# A nanobody against the antitoxin SocA-like Panacea domain-containing protein

The surface this nanobody covers is mostly helical, mixing tyrosines and aliphatic side chains with acidic ones, and it extends onto the C-terminal tail of the sequence shown. It belongs to an antitoxin SocA-like Panacea domain-containing protein, possibly a single domain of it. Nothing here is measured: every structure and outcome is a computed prediction.

Target: MEIINILYKINSIILSNYILKNYGSMSHLKLQKLLFYCDAYHLAYFDEELIEDRFEAWVHGPVSRIVYGELKDKSILYSDLSYIDNGIDPCEEFSKLASTQKELLIDVLNELSAWTGLELETVVHKEYPWIEARRGYALGDKCSVNISKEITKLFYKKELNVRN

Starting nanobody: QVKLQESGGGLVQPGESLTLSCAVSVRNFFLFIFGWYRQAPGKQREMVASISPLGATNYLDSVKGRFTVSRDNTKNTVKLQMNSLKPEDTAIYYCNADKKFPLSDKDYWGQGTQVTVSS

A model of the two together, with the target as the first chain:
């Protein structure tokens, strides 16, 4: 009989604060990409979403409206974000995830936080989930179409199974 | 730091079997794609078998049906069962570990284990 691990979701604002606290200041757009990739690889490895957020296929990459709503001031969007203590310890909430979830997320964040937001944007623009959500839109068009989590899951599962 | 140690190689006669094992020292074993590669004298290294974190396998055409790759996420081992061995399978066999993230260039190799099938 296989042991079934219980998987937990985390609130996207809490995960955002965890990232800022442990990986330092970054642009809002970079933060959004890190959130997207955390959820994408979680879907691929575990078949379950990590966060409830849906990501829209914006020009510069996937964006969560929940996180964007928290930081919607345009001056904040183009400035670096820093961790602000709001009385909820993001590390404590992160610790409630299963050990396999934490191992995955730490690996994803360690790997991808070293890249600039522009480098991450370049990668996401070449990947099917974002491209498919943009179908019918010109390169610079505003787009609020949700990137399919099912397509995201299948795409990154395929990436895990193919050696280049 | 990821360390890979192969074992189980040796000298066998055609038609015999061997099991290669790769012990992997890493904290996040389940995240890796593992592969077995081989290199015969004067030949380029070639992938023989691979196994994904989700258990999907791929094989070199010439070994399909004879070789089976497996992984044990609790023992942190990767195995290659080699049946119906032929002289053409003579090579050094290497274990490889790789994580498939965007723009990642990190993979890891073992030292290799010799498999010799007498002619």
């Amino acid at each position: 009989m296989e042991i079934i691990n219980i998987l937990y979701k985390i609130n996207s604002i809490i995960l955002s604060n965890y990232i800022l606290k442990n990986y330092g200041s970054m642009s809002h757009l970079k933060l959004q990409k890190l959130l997207f990739y955390c959820d994408a690889y979680h879907l691929a490895y575990f078949d379950e979403e990590l966060i409830e957020d849906r990501f829209e296929a914006w020009v510069h990459g996937p964006v969560s409206r929940i996180v964007y709503g928290e930081l919607k001031d345009k001056s904040i969007l183009y400035s670096d974000l820093s961790y602000i203590d709001n009385g909820i310890d993001p590390c404590e909430e992160f610790s409630k995830l299963a050990s396999t979830q934490k191992e995955l997320l730490i690996d994803v964040l360690n790997e991808l936080s070293a890249w600039t937001g522009l480098e991450l944007e370049t990668v996401v623009h070449k990947e099917y989930p974002w491209i498919e959500a943009r179908r019918g839109y010109a390169l610079g068009d505003k787009c609020s179409v949700n990137i399919s989590k099912e397509i995201t899951k299948l795409f990154y599962k395929k990436e895990l199974n193919v050696r280049n | 730091q990821v360390k890979l140690q192969e074992s189980g190689g040796g000298l066998v006669q055609p038609g015999e079997s061997l099991t290669l094992s790769c012990a992997v020292s890493v904290r996040n074993f389940f995240l890796f794609i593992f592969g077995w590669y081989r290199q015969a004298p004067g030949k380029q290294r070639e992938m023989v078998a691979s196994i994904s974190p989700l258990g999907a396998t791929n094989y070199l055409d010439s070994v399909k049906g004879r070789f089976t790759v497996s992984r044990d996420n609790t023992k942190n081992t990767v195995k290659l069962q080699m049946n119906s061995l032929k002289p053409e399978d003579t090579a050094i066999y290497y274990c490889n570990a790789d994580k498939k993230f965007p723009l990642s260039d990190k993979d890891y190799w073992g030292q290799g284990t010799q498999v010799t099938v007498s002619s």

Numbering is sequential along each chain and follows no antibody scheme. Each step mutates the parent, the best binder so far, mainly in its binding loops, CDR1 to CDR3.

## 1. Pro53Val and Phe101Pro

In the parent, Pro53 of CDR2 rests on target Tyr45, and Phe101 of CDR3 lies against target Tyr41, Asp107 and Val108.

The binder bearing both mutations is predicted to engage the target less tightly than the parent, which stays. No reliable pose emerges, so new contacts cannot be read. Proline at 101 may sacrifice packing and distort the loop.

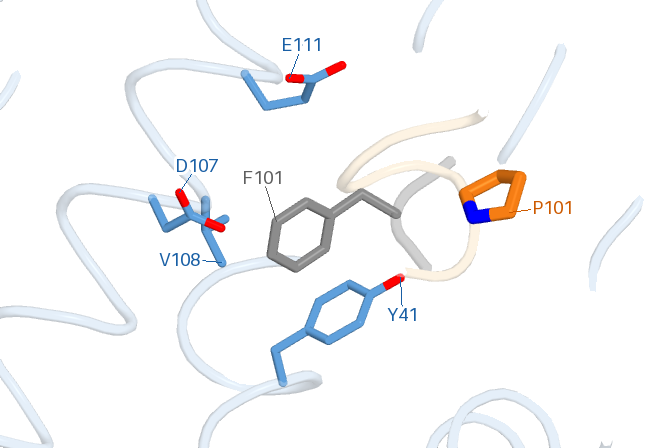
Phe101Pro beside target Tyr41, Asp107 and Val108, with the old side chain gray, the new one orange and target residues blue. Here and below, any dashes link polar atoms that lie close in one sampled model; the discussion ignores those that don't recur across predictions.

## 2. Leu31Phe and Phe101Tyr

Leu31 of CDR1 touches target Tyr45, Leu104 and Asp107, and its backbone hydrogen-bonds to that tyrosine. Phe101 lies nearby, on target Tyr41, Asp107 and Val108.

The computed binding call is a loss, and the pair is dropped. The binder cannot be placed with confidence. Enlarging two side chains on the same patch may crowd it.

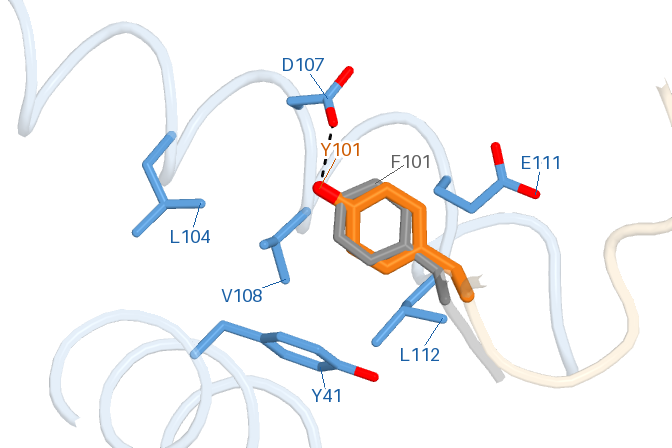
Phe101Tyr among target Tyr41, Asp107, Val108 and Glu111.

## 3. Phe32Trp, Lys100Asn and Pro102Gln

Binder Phe32 has no steady contact, Lys100 grazes target Glu159, Val162 and Asn164, and Pro102 sits against target Tyr41 and Leu112.

This variant shows a loss in predicted affinity and is set aside. Its pose is uncertain, but polar glutamine may be ill suited to the hydrophobic surface under position 102.

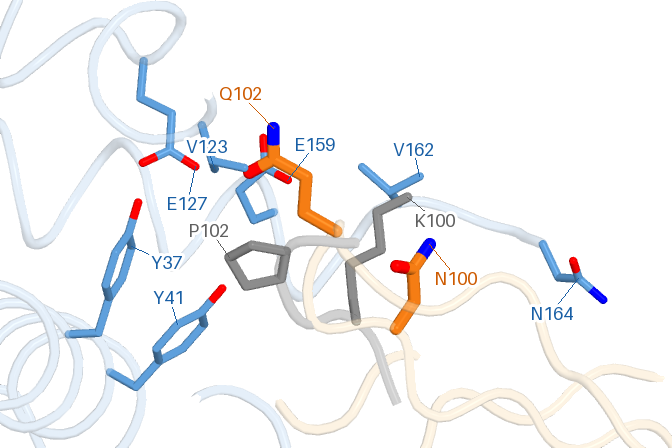
Pro102Gln and Lys100Asn with target Tyr37, Tyr41, Val123 and Glu159.

## 4. Arg27Lys, Leu31Ala and Asn96Asp

Binder Arg27 brushes target Glu103, Leu31 covers target Tyr45, Leu104 and Asp107, and Asn96 hydrogen-bonds to target Arg163.

If you make these mutations, predicted binding stays about level, and the parent is kept. Ala31 retains its packing and backbone bond to target Tyr45 but loses its other partners, while Asp96 forms a salt bridge with target Arg163. Either the leucine contributes little, or the changes offset each other.

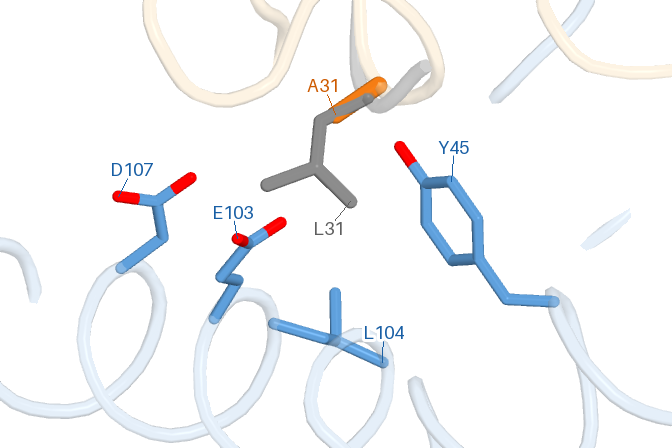
Leu31Ala near target Tyr45, Leu104 and Asp107.

## 5. Ile33Trp and Pro102Trp

Binder Ile33 only skims target Leu160 and Val162, while Pro102 contacts target Tyr41 and Leu112.

The binder bearing both tryptophans is expected to engage about as tightly as the parent, which stays. Trp33 hydrogen-bonds to the backbone of target Leu160 and lies along Asn161 to Arg163, and Trp102 reaches target Val123. These additions may be cancelled by losses elsewhere: binder Leu31's backbone bond to target Tyr45, and binder Lys106's salt bridge with target Glu111.

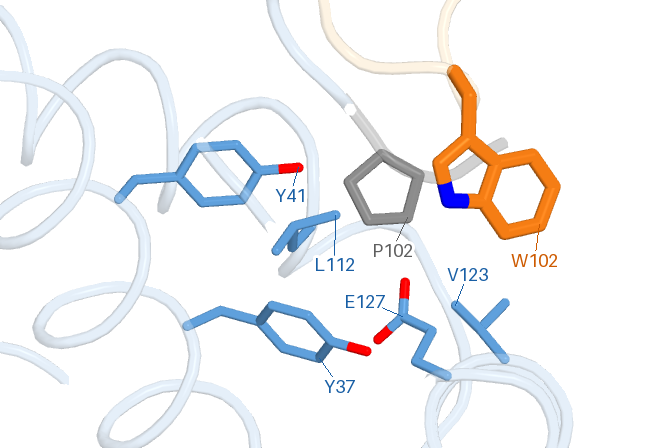
Pro102Trp with target Tyr37, Tyr41, Leu112 and Val123.

## 6. Lys100Asn and Leu103Tyr

Binder Lys100 lightly touches target Glu159 and the tail, and Leu103 nestles against target Trp115 and Val123.

The predicted binding call is a loss, so neither mutation is kept. There is no dependable pose to explain it. Removing a positive charge near a glutamate could hurt, as could the bulkier ring at 103.

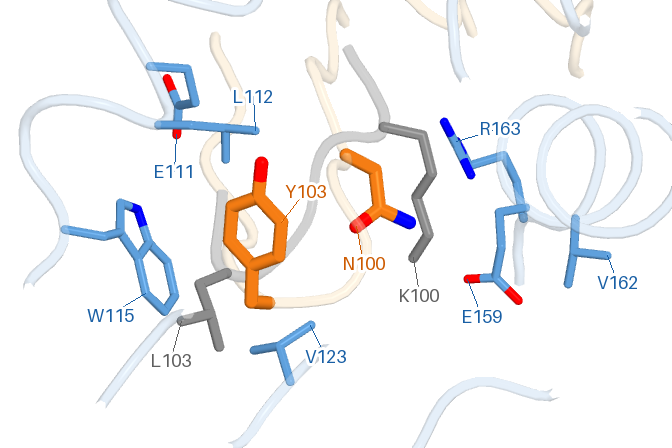
Leu103Tyr and Lys100Asn with target Trp115, Val123, Glu159 and Val162.

## 7. Ser52Val and Leu103Tyr

Ser52 of CDR2 touches and hydrogen-bonds to target Asn161, while Leu103 meets target Trp115 and Val123.

Modelled against the target, this variant loses affinity and is discarded. Again the pose is unresolved. Valine lacks serine's hydrogen-bonding hydroxyl, but Leu103Tyr, shared with the previous step, is also a suspect.

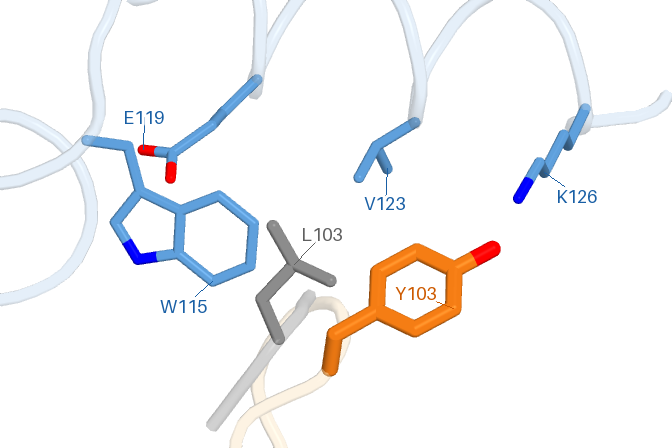
Leu103Tyr beside target Trp115, Glu119, Val123 and Lys126.

## 8. Asn28Gly, Ser52Thr and Asp98Tyr

Binder Asn28 hydrogen-bonds to target Asp107, as Ser52 does to target Asn161. Asp98 forms a salt bridge with target Arg163.

If you make all three mutations, predicted binding goes up, and this becomes the parent. Gly28 only grazes target Glu103, Thr52 keeps serine's bond, and Tyr98 lies against target Arg163. Binder Lys100 also gains a salt bridge with target Glu159. An aromatic ring can pack well against arginine, and threonine adds a methyl while keeping a hydroxyl, so either may contribute.

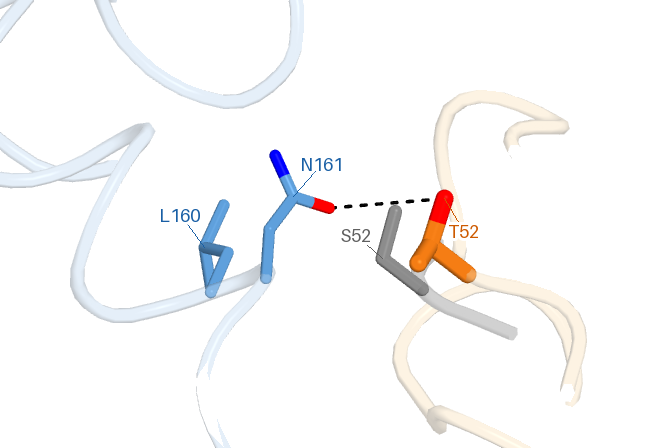
Ser52Thr next to target Leu160 and Asn161.

## 9. Phe30Thr, Lys100Arg and Pro102Met

Binder Phe30 covers target Tyr45, Phe46, Thr100 and Glu103. Lys100 pairs with target Glu159, and Pro102 touches target Tyr37, Tyr41 and Leu112.

The binder bearing these mutations is predicted to engage far more tightly than the parent, and replaces it. The pose shifts. Thr30 hydrogen-bonds to target Asp107 through side chain and backbone, and to target Tyr45 through its backbone. Binder Phe29 adds a backbone bond to that aspartate, and Arg27 bonds to the backbone of target Asn110, although Leu31 leaves target Tyr45.

Arg100 keeps the salt bridge, and Met102 spreads over target Tyr37, Leu112, Trp115 and Val123. Plausibly, the small threonine lets CDR1 settle closer while flexible methionine fits the hydrophobic patch, but their contributions cannot be separated.

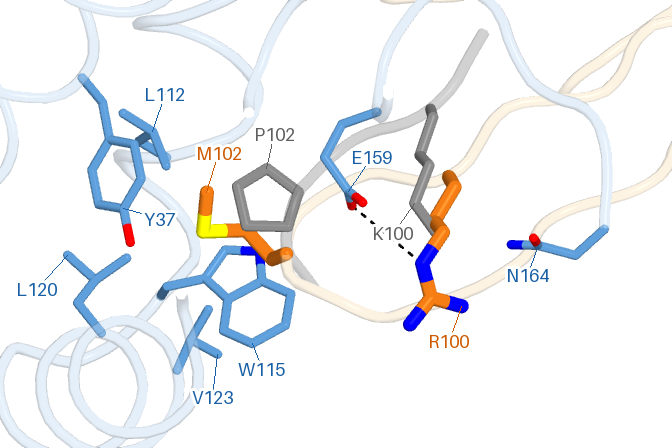
Pro102Met and Lys100Arg with target Tyr37, Leu112, Trp115, Val123 and Glu159.

## 10. Thr52Leu, Leu54Ser and Leu103Trp

Binder Thr52 hydrogen-bonds to target Asn161, Leu54 touches target Tyr45 and Asn161, and Leu103 meets target Val123, Lys126 and Glu127.

The computed binding call is a large loss, and the parent stands. Leu52 touches target Asn161 without bonding, Ser54 hardly reaches it, and Trp103 lies on target Trp115 and Val123. CDR1 also loses its backbone bonds to target Asp107, suggesting that changes in the other loops can unseat it.

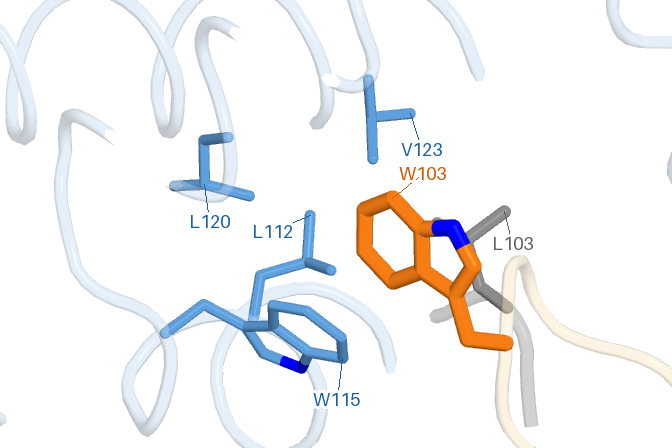
Leu103Trp near target Leu112, Trp115, Leu120 and Val123, with the old binder laid onto the new pose.

## 11. Thr30Arg and Phe101Ala

Binder Thr30 bonds to target Tyr45 and Asp107, and Phe101 now rests on target Tyr41, Glu111 and Leu112.

This variant suffers a large loss in predicted affinity and is dropped. Arg30 keeps the backbone bonds and forms salt bridges with target Glu103 and Asp107, but Ala101 has no steady contact and binder Phe29 loses its backbone bond. The new charge pairs apparently cannot repay those losses.

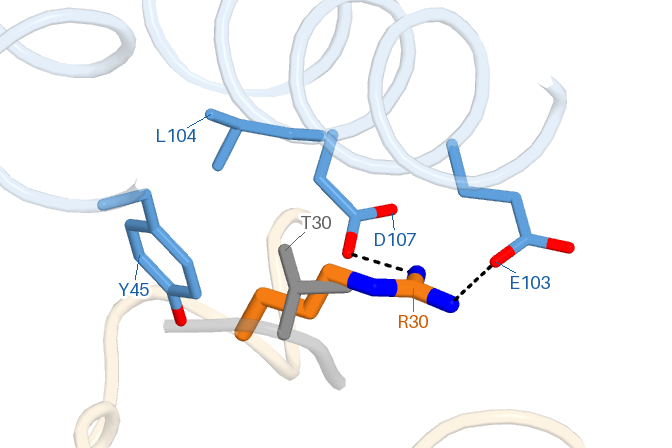
Thr30Arg beside target Tyr45, Glu103 and Asp107.

## 12. Leu31Trp and Tyr98Leu

Binder Leu31 touches target Asp107, while Tyr98 lies against target Arg163 and hydrogen-bonds to Asn164.

If you make this pair, expected binding falls sharply, so the parent stays. Trp31 reaches target Tyr41, Val108 and Leu160, but binder Phe29 and Thr30 lose their backbone bonds to target Asp107. Leu98 still touches target Arg163, without tyrosine's hydrogen bonds. The bulky indole may displace CDR1 while the hold on the tail loosens.

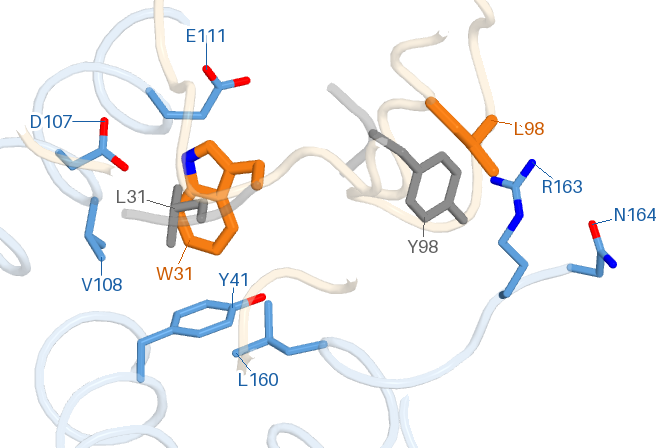
Leu31Trp and Tyr98Leu with target Tyr41, Asp107, Leu160, Arg163 and Asn164.

## 13. Ile33Gln, Leu54Asp and Phe101Thr

Binder Ile33 lines target Asn161 to Arg163, Leu54 contacts target Tyr45 and Asn161, and Phe101 covers target Tyr41, Glu111 and Leu112.

The binder bearing these mutations is predicted to engage far less tightly than the parent, which is retained. No trustworthy pose results. Making three hydrophobic contact residues polar probably removes too much packing.

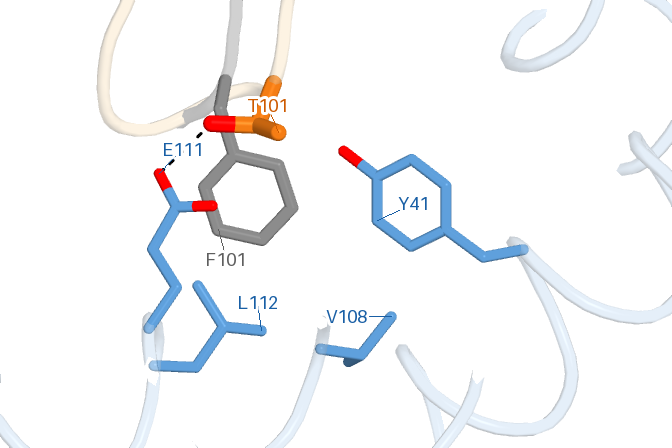
Phe101Thr among target Tyr41, Val108, Glu111 and Leu112.

## 14. Gly28Tyr and Phe101Tyr

Binder Gly28 just brushes target Asp107 and Glu111, and Phe101 sits on target Tyr41, Glu111 and Leu112.

The modelled binding call is a large loss, and the pair is rejected. Tyr28 contacts target Glu103 and Asp107, while Tyr101 packs more widely and hydrogen-bonds to that aspartate. However, the pose shifts, and binder Arg27, Phe29 and Thr30 lose hydrogen bonds. The added contacts seem to come at the cost of CDR1's seating.

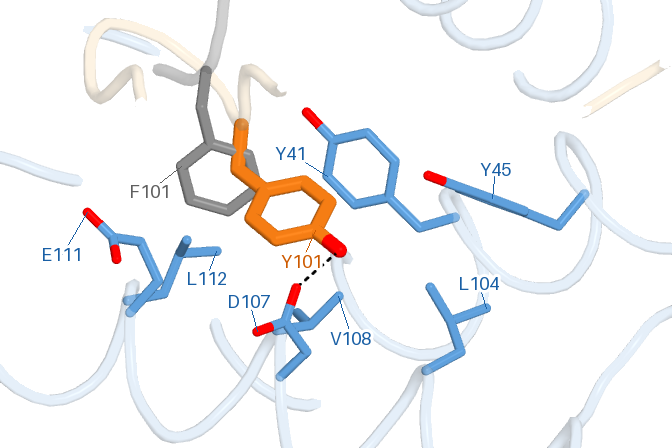
Phe101Tyr with target Tyr41, Asp107, Val108, Glu111 and Leu112.

## 15. Pro53Ala and Ala56Val

Binder Pro53 touches target Tyr45 and Leu160, with a backbone bond to the tyrosine. Ala56 has no steady contact.

This variant gains predicted affinity and becomes the parent. Ala53 keeps that bond and adds a backbone-to-backbone hydrogen bond with target Leu160, while Val56 merely grazes target Asn161. Binder Ile33 and Leu54 also reach target Leu160, though Arg100 loses its salt bridge. Replacing proline frees a backbone NH, which may explain the gain, but Ala56Val could contribute too.

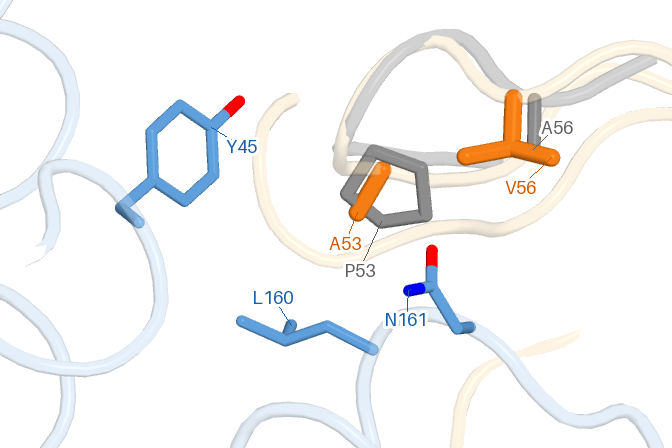
Pro53Ala and Ala56Val near target Tyr45, Leu160 and Asn161.

## 16. Thr30Val and Leu31Val

Binder Thr30 bonds to target Tyr45 and Asp107 and touches Glu103, while Leu31 now rests on target Tyr41.

If you introduce both valines, predicted binding drops steeply, and the parent is kept. Val30 contacts target Tyr45, Glu103 and Leu104 without hydrogen bonds, Val31 moves to target Leu160, and binder Phe29 loses its backbone bond. Valine is close to threonine in shape, so the missing hydroxyl is a likely cause, though Leu31Val may share the blame.

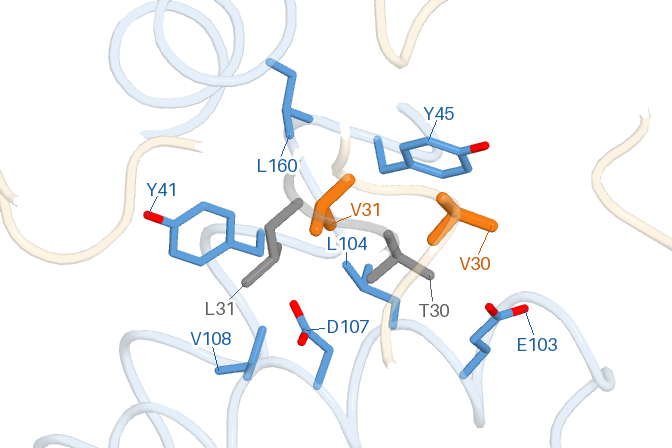
Thr30Val and Leu31Val with target Tyr41, Tyr45, Glu103, Asp107 and Leu160.

## The resulting design

The best design comes from step 15 and is predicted to bind far better than the start, with a confidently modelled interface. It carries Asn28Gly, Phe30Thr, Ser52Thr, Pro53Ala, Ala56Val, Asp98Tyr, Lys100Arg and Pro102Met.

Final nanobody: QVKLQESGGGLVQPGESLTLSCAVSVRGFTLFIFGWYRQAPGKQREMVASITALGVTNYLDSVKGRFTVSRDNTKNTVKLQMNSLKPEDTAIYYCNAYKRFMLSDKDYWGQGTQVTVSS

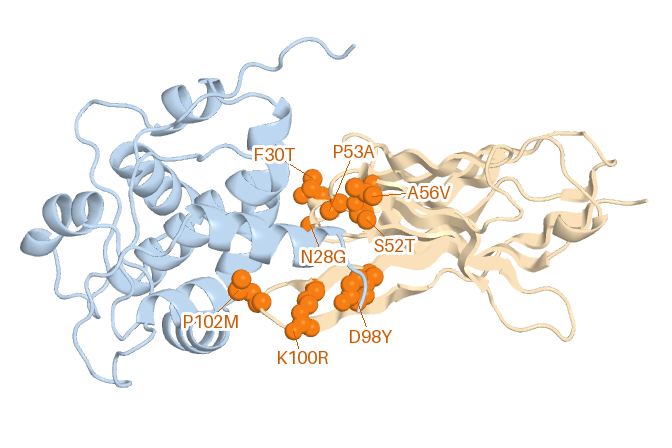
The whole final complex, with the target pale blue, the binder pale orange and side chains that differ from the start as orange spheres.

## What this target wants from a binder

Every step combines mutations, so preferences at single positions are inferences. In CDR1, the predictions favor a small hydroxyl side chain, threonine, at 30, with the loop's backbone bonded to target Asp107 and Tyr45. In CDR2, they favor a hydroxyl at 52 for target Asn161, alanine at 53 for the backbone of target Leu160, and hydrophobic leucine at 54.

In CDR3, they favor tyrosine at 98 against target Arg163 and Asn164, a basic residue at 100 near target Glu159, and phenylalanine at 101 on target Tyr41 and Leu112. Flexible methionine at 102 and leucine at 103 suit the hydrophobic surface around target Val123.

The predictions argue against replacing binder Phe101, putting aromatic rings at 31 or 103, removing the hydroxyl at 30 or 52, or making 54 polar. Above all, they disfavor extra side-chain contacts that cost CDR1 its backbone bonds to target Asp107.